# Mutating a nanobody against an EfeO-type cupredoxin-like protein

The target was a bacterial EfeO-type cupredoxin-like domain-containing protein.

Target sequence: MAVLGLLLLPGLSTAGPSDDVPTPQQQEQRIELLMRNYDFALSDPRPIRFGVPTVIILRNQDIVPHGFQSSALPTLRIRAQGEGLTAYGIGIEGFHVDPGKTLVLHFVPESNARLTFRCDLHPQMKGELFVLEIPSA

Starting nanobody, numbered sequentially rather than by an antibody scheme: QVQLVESGGGLVQPGGSLRLSCAASGSISGFLLTGWYRQAPGEQRESVASMTSGGKTNYADSVKGRFTISRDNAKNTVALQMNSLKPEDTAVYYCHALLKRRGVYDDYWGQGTQVTVSS

This is the structural model for those sequences.
């Protein structure tokens, strides 16, 4: 299917809701989010910019499945890449990541926000990430 | 509308200290996130320190152990204590707040205060 070729090429993910072509100064934002010890750990918890192509790399380092659910997800156009699977669309409420596996999420945040997220399988497992409008000048 | 006004910038020698203060026109207890950002000429504005409504703090690696963010809800101020200053800390420093009003998140920024670290 032609979609599989698009889903495997990183450069093809630049078409988003903004329709803007990224400039060299507005490179992709990368976020590593570890799921370990029944908790979320961000390697860099600093806020991110809206309007910038963003990649969340979810790594499940536990021996049980974990979820990544947020009320912010259904409004985003997401492309998700897992082992043997690429999915894309709007309206996704969450993901489950199997033990030892990695899920890569691509999206463009289009507003400032407090993004709260949780594991729907483990009620105390929660996290947050901030998206800000940061002036360039 | 929230107004943020920074003060405390200036010229200081390497190894010196400065305390920046940010006065808010309204209660800071409603801020979801507040913090300090800096921008050097030709660079993007970067996060220096932040604090959530619950008091959780975060710092850029380059300032950890030297800078401390604090807030005083009674005075409606957010402060940045900057110790052991280095020439690379030279920048315009901006106060920031994120609020949610009527279902909408808004960022508010001060006009900035210059910090110059030079012998």
């Amino acid at each position: 299917m032609a979609v599989l070729g698009l889903l495997l090429l990183p450069g093809l993910s630049t078409a988003g809701p903004s329709d803007d072509v990224p400039t060299p100064q507005q490179q992709e934002q990368r976020i590593e989010l570890l799921m370990r010890n029944y908790d979320f750990a961000l390697s860099d918890p600093r806020p991110i910019r809206f309007g910038v192509p963003t990649v969340i790399i979810l790594r499940n380092q536990d021996i049980v499945p974990h979820g990544f659910q947020s009320s912010a997800l259904p409004t985003l156009r997401i492309r998700a890449q897992g082992e043997g699977l690429t999915a894309y669309g709007i309206g996704i409420e969450g993901f489950h990541v199997d033990p030892g596996k990695t899920l890569v999420l691509h999206f463009v945040p289009e507003s400032n926000a407090r993004l709260t997220f949780r594991c729907d399988l483990h009620p105390q497992m929660k996290g947050e990430l901030f998206v800000l409008e940061i002036p360039s000048a | 509308q929230v107004q943020l006004v920074e003060s405390g910038g200036g010229l200081v020698q390497p190894g010196g200290s400065l305390r920046l203060s940010c006065a808010a026109s309204g209660s800071i207890s409603g801020f979801l996130l507040t913090g300090w950002y800096r921008q050097a000429p030709g660079e993007q504005r970067e996060s220096v320190a932040s604090m959530t409504s619950g008091g959780k703090t975060n710092y850029a690696d380059s300032v950890k152990g030297r800078f401390t963010i604090s807030r005083d809800n009674a005075k409606n101020t957010v402060a940045l204590q900057m110790n052991s200053l280095k020439p690379e800390d030279t920048a315009v420093y901006y106060c920031h707040a994120l609020l949610k009003r009527r279902g909408v998140y808004d960022d508010y920024w001060g006009q900035g205060t210059q910090v110059t670290v030079s012998s």

Every structure and outcome here came from a prediction, not an experiment.

1. The first variant was Leu33Met + Asn58Leu. The binder's Leu33, in CDR1, had rested against target Phe130 and Leu132, and its Asn58, in CDR2, against target Pro45. When introduced, the pair was predicted to impair binding severely. No reliable binding position emerged, so neither mutation could be singled out, and the starting nanobody remained the template, the best design so far.

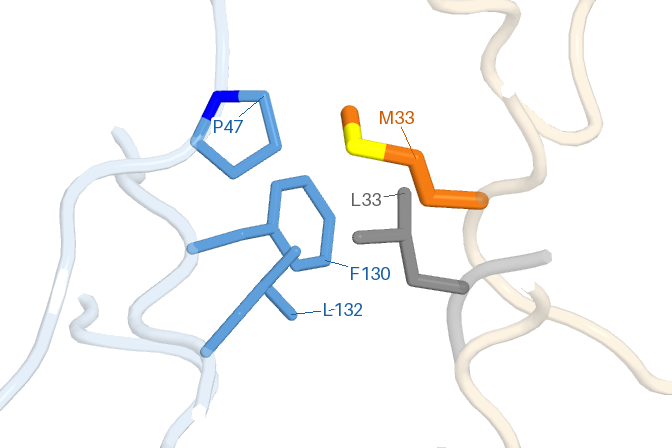
Leu33Met, with the old side chain in gray, the new one in orange, and target Pro47, Phe130 and Leu132 in blue. These views use one predicted model apiece and draw its polar contacts as dashes; some don't hold up in repeat predictions, and the text doesn't count them.

2. Asp106Val + Asp107Gln changed CDR3. Asp106 had grazed target Asn112, while Asp107 had touched target Leu132 and hydrogen-bonded to Asn112 and the Glu133 backbone. Predicted association was about on par with the template, which was kept. Val106 made no lasting contact and Gln107 retained only the backbone bond, suggesting that the bond to Asn112 was dispensable.

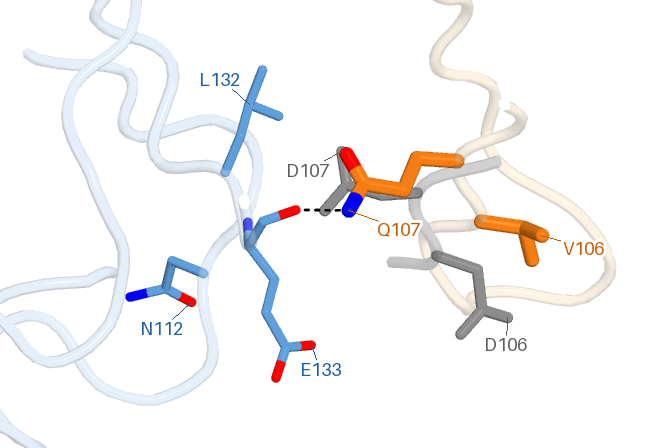
Asp106Val + Asp107Gln with target Asn112, Leu132 and Glu133.

3. Leu33Ile + Asn58Arg + Leu98Met + Tyr105His revisited the first pair of positions and added two in CDR3. Leu98 had shared target Phe130 and Leu132 with Leu33, and Tyr105 had lain along target Asn112, Ala113 and Arg114. The variant showed greatly reduced predicted binding and could not be placed with confidence. Disturbing both leucines on that hydrophobic patch was one plausible cause.

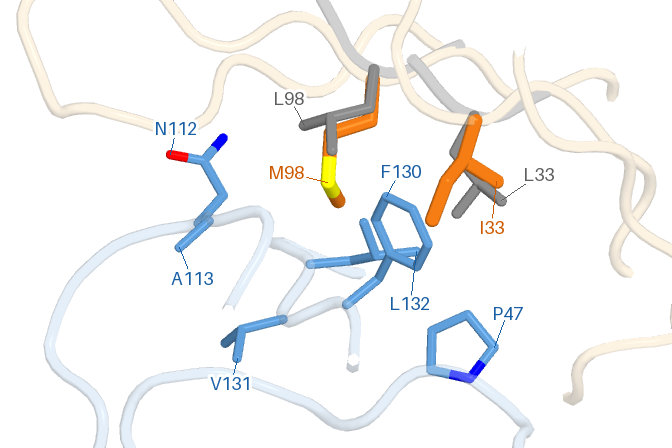
Leu33Ile + Leu98Met with target residues including Phe130 and Leu132.

4. Asp106Tyr alone replaced the aspartate that had brushed target Asn112. On this prediction, it would make binding stronger, and the variant became the template. Tyr106 also only brushed Asn112, so the contacts did not explain the gain.

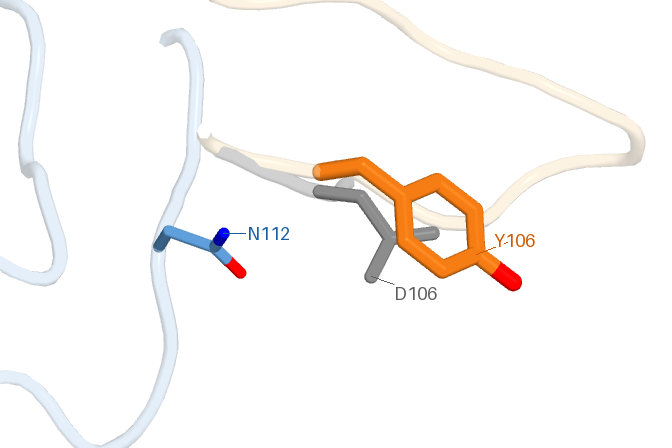
Asp106Tyr with target Asn112.

5. Next came Leu32Ile + Leu33Val + Leu98Val + Tyr106Gln. Leu32 had skimmed target Phe130 and Tyr106 target Asn112, while Leu33 and Leu98 had covered Phe130 and Leu132. In this binder, the set sharply reduced modelled binding and was dropped. There was no dependable complex to inspect, but the shorter valines may have failed to reach the patch.

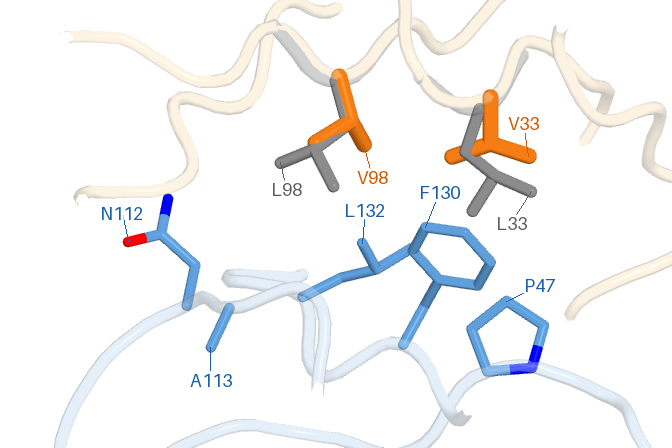
Leu33Val + Leu98Val with target residues including Pro47, Phe130 and Leu132.

6. Leu32Glu + Asp107Val replaced the leucine at the edge of target Phe130 and the aspartate that hydrogen-bonded to target Asn112 and Glu133, close to the latter's negative charge. In predicted binding, the advantage went to the variant, making it the new template. Glu32 formed a salt bridge with target Arg114, and Val107 sat against Asn112 and Glu133 without hydrogen bonds. Adding an attraction and removing a repulsion could both have helped, though neither mutation was tried alone.

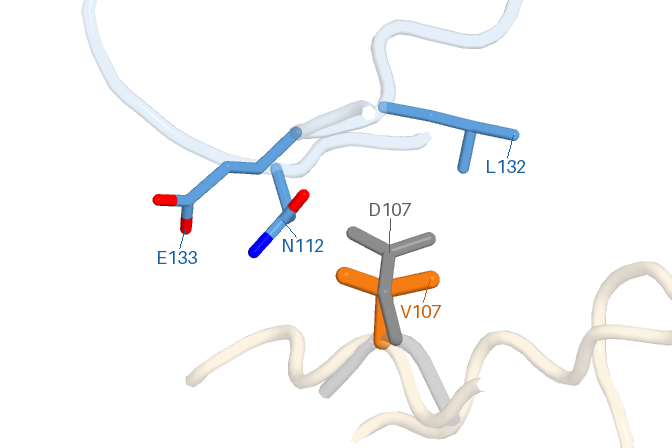
Asp107Val with target Asn112, Leu132 and Glu133.

7. Leu33Phe + Asn58Met + Tyr105Glu + Val107Leu changed residues that had touched, respectively, the target's hydrophobic patch, Pro45, the Asn112 to Arg114 stretch, and Asn112 and Glu133. Introducing them was predicted to impair binding badly, and the template stayed. No convincing arrangement was found. A rigid phenylalanine may have crowded the patch, but any of the others could have contributed.

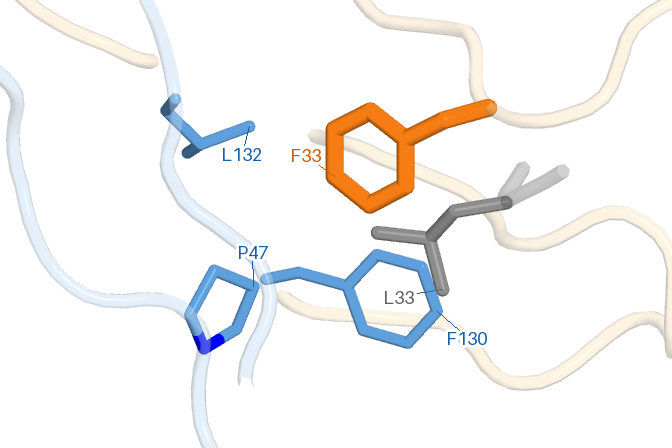
Leu33Phe with target Pro47, Phe130 and Leu132.

8. Leu98Phe + Val107Met enlarged two CDR3 side chains, the first lying on target Phe130 and Leu132, the second on Asn112 and Glu133. Computed association was strongly disfavored relative to the template, and the binder's placement was uncertain. Both replacements were hydrophobic, which suggested that size and shape mattered as well as greasiness.

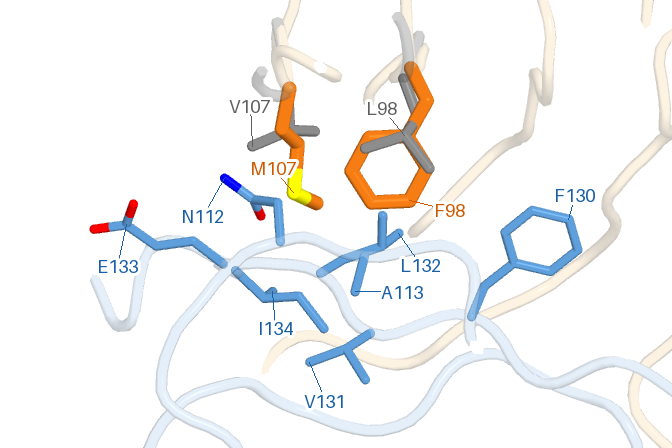
Leu98Phe + Val107Met with target residues including Asn112, Phe130, Leu132 and Glu133.

9. In Ser50Phe + Asn58Tyr + Val104Lys + Tyr105Phe, the old Ser50 and Val104 had lacked stable contacts, Asn58 had met target Pro45, and Tyr105 had lined target Asn112 to Arg114. The variant showed improved predicted binding and took over as the template. Phe50 lay across target Pro45, Arg46 and Pro47, and Tyr58 across Pro45 and Arg46. Lys104 found no steady partner, and Phe105 kept the tyrosine's contacts. Aromatic rings stack well on proline and arginine, so the CDR2 pair was the likeliest source of the gain, although it was not isolated.

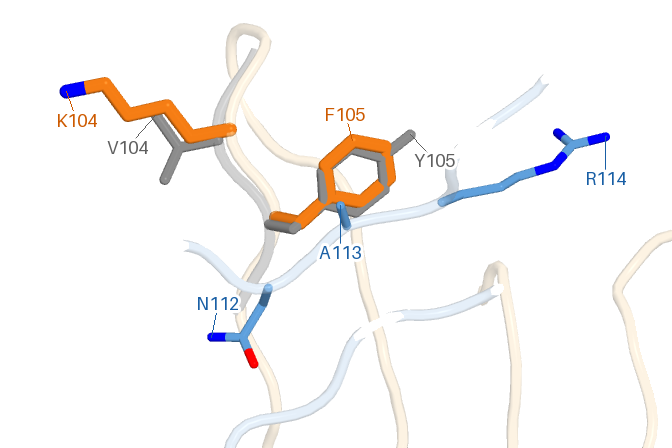
Val104Lys + Tyr105Phe with target Asn112, Ala113 and Arg114.

10. Leu33Tyr + Thr52Glu + Leu98Val + Phe105Asp replaced three residues that had surrounded target Phe130, plus the ring beside target Asn112 to Arg114. On this prediction, binding would be much weaker, so the template held. No trustworthy complex resulted. Putting polar and charged groups around a hydrophobic surface probably carried a cost, since they must shed water to be buried.

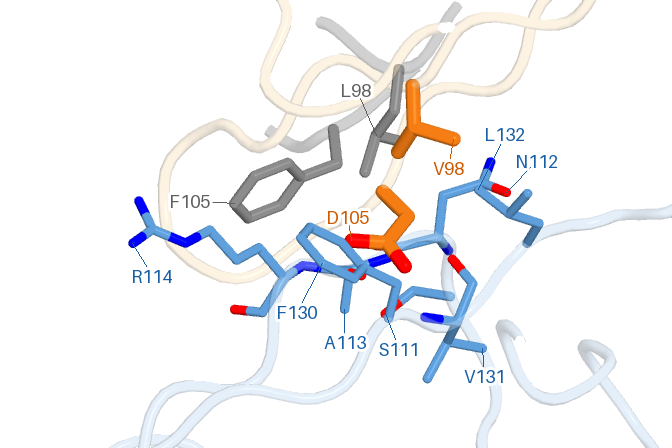
Leu98Val + Phe105Asp with target residues including Asn112, Arg114, Phe130 and Leu132.

11. Glu32Asn + Phe50Val + Thr52Asp + Tyr58His changed the partner of target Arg114, both rings on the target's Pro45 loop, and the threonine on target Phe130. Together they greatly reduced modelled binding and were not kept. The binder shifted: the salt bridge vanished, Val50 missed Pro47, and Asp52 met Pro45 instead of Phe130. His58 gained a hydrogen bond to target Arg46, apparently too little to compensate.

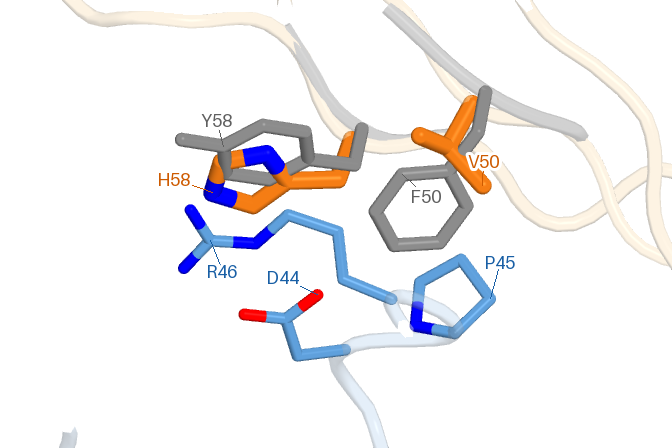
Phe50Val + Tyr58His with target Asp44, Pro45 and Arg46.

12. Phe105Gly removed the side chain that had lain along target Asn112, Ala113 and Arg114. Predicted binding was roughly a tie, leaving the template in place. Gly105 hardly reached Asn112, while the binder's Leu98 left target Phe130 and picked up Asn112 and Ala113. Either the ring contributed little or the leucine made up for it.

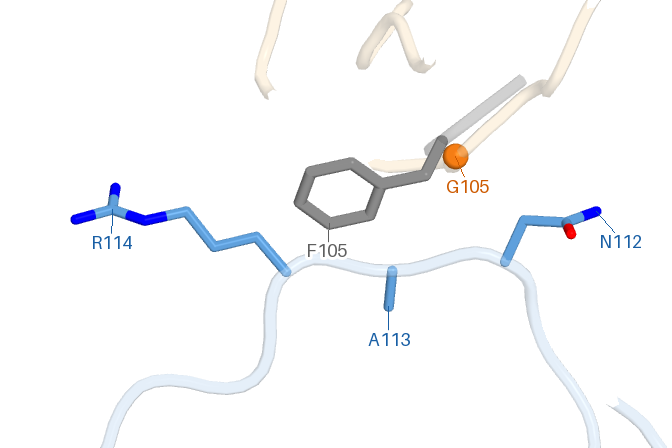
Phe105Gly with target Asn112, Ala113 and Arg114.

13. Tyr58Asn + Lys104Asp + Phe105Tyr + Val107Asp restored three starting residues and reversed the charge at position 104, which had no stable contact. Tyr58 had touched target Pro45 and Arg46, Phe105 target Asn112 to Arg114, and Val107 target Asn112, Leu132 and Glu133. Once introduced, the mutations impaired predicted binding and were set aside. Asn58 lost Arg46, Asp107 regained its hydrogen bonds, and contacts at 104 and 105 were unchanged. The missing ring at 58, or renewed negative charge near Glu133, may have outweighed those bonds.

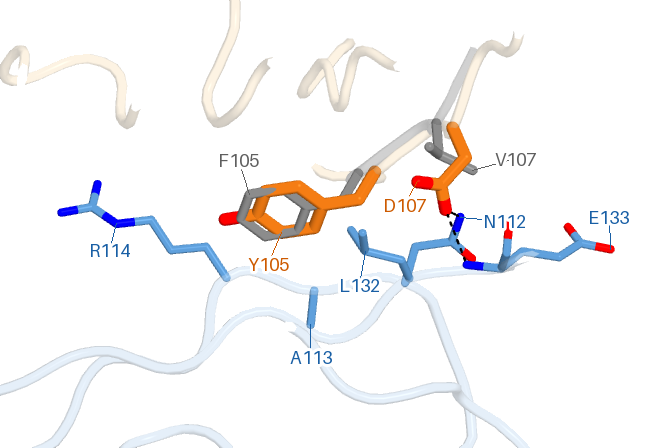
Phe105Tyr + Val107Asp with target Asn112, Ala113, Arg114, Leu132 and Glu133.

14. Leu33Asn + Tyr58Trp replaced the leucine on target Phe130 and Leu132 and the tyrosine on target Pro45 and Arg46. For this binder, predicted association was heavily disfavored relative to the template. Trp58 additionally reached target Asp44, but Asn33 lost Leu132, and the binder's framework Arg45 lost its hold on target Arg49 and Pro135. A polar residue probably suited the patch poorly, though the bulky tryptophan may also have unsettled the fit.

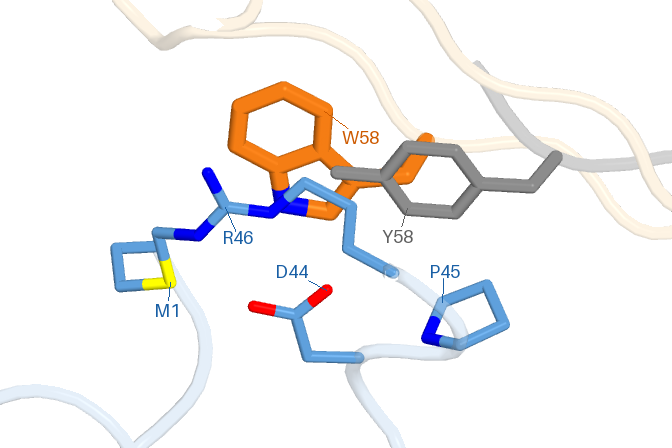
Tyr58Trp with target residues including Asp44, Pro45 and Arg46.

15. Ser53Arg + Phe105Tyr changed a CDR2 serine in glancing contact with target Arg114 and the ring along target Asn112 to Arg114. The variant showed essentially unchanged predicted binding and was not adopted. Arg53 made no persistent contact and Tyr105 touched the same residues as phenylalanine, consistent with a tolerant position.

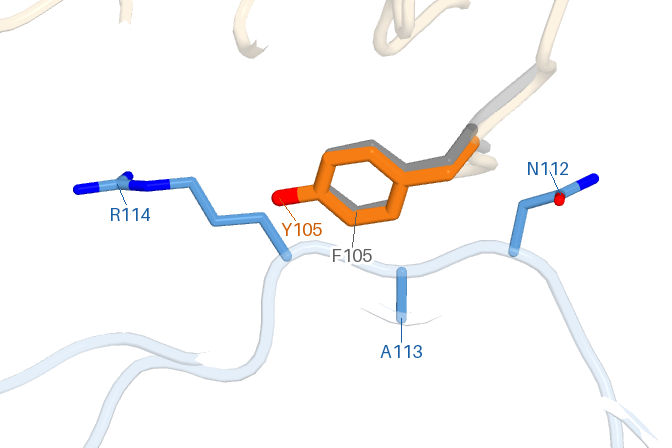
Phe105Tyr with target Asn112, Ala113 and Arg114.

The best design overall was variant 9, which carried Leu32Glu + Ser50Phe + Asn58Tyr + Val104Lys + Tyr105Phe + Asp106Tyr + Asp107Val relative to the start. Its complex was modelled with confidence, and its predicted binding was far better than the starting nanobody's.

Final sequence: QVQLVESGGGLVQPGGSLRLSCAASGSISGFELTGWYRQAPGEQRESVAFMTSGGKTYYADSVKGRFTISRDNAKNTVALQMNSLKPEDTAVYYCHALLKRRGKFYVYWGQGTQVTVSS

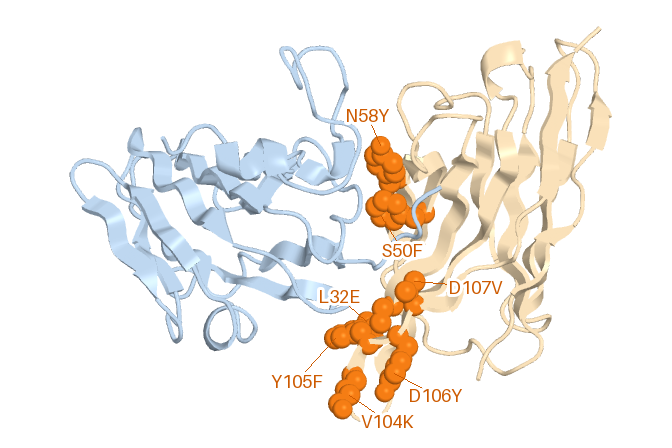
The final complex, with the target in pale blue, the binder in pale orange, and side chains that differ from the start as orange spheres.

The predictions favored a binder with leucines at 33 and 98 over target Phe130 and Leu132, and Thr52 alongside. Every variant that changed one of these fared far worse, although always with other mutations present. Around that center, the favored design had aromatic rings at 50 and 58 on the target's Pro45 to Pro47 loop, glutamate at 32 facing target Arg114, and a small, uncharged valine at 107 beside target Glu133. Tyrosine at 106 helped for no visible reason, while position 105 accepted even glycine. The binder's framework residues Tyr37, Arg45 and Trp109 covered target Leu132 to Pro135 but were never varied. The predictions argued against combinations that resized the two leucines, brought polar or acidic groups onto the hydrophobic patch, or stripped the CDR2 rings from the proline-rich loop.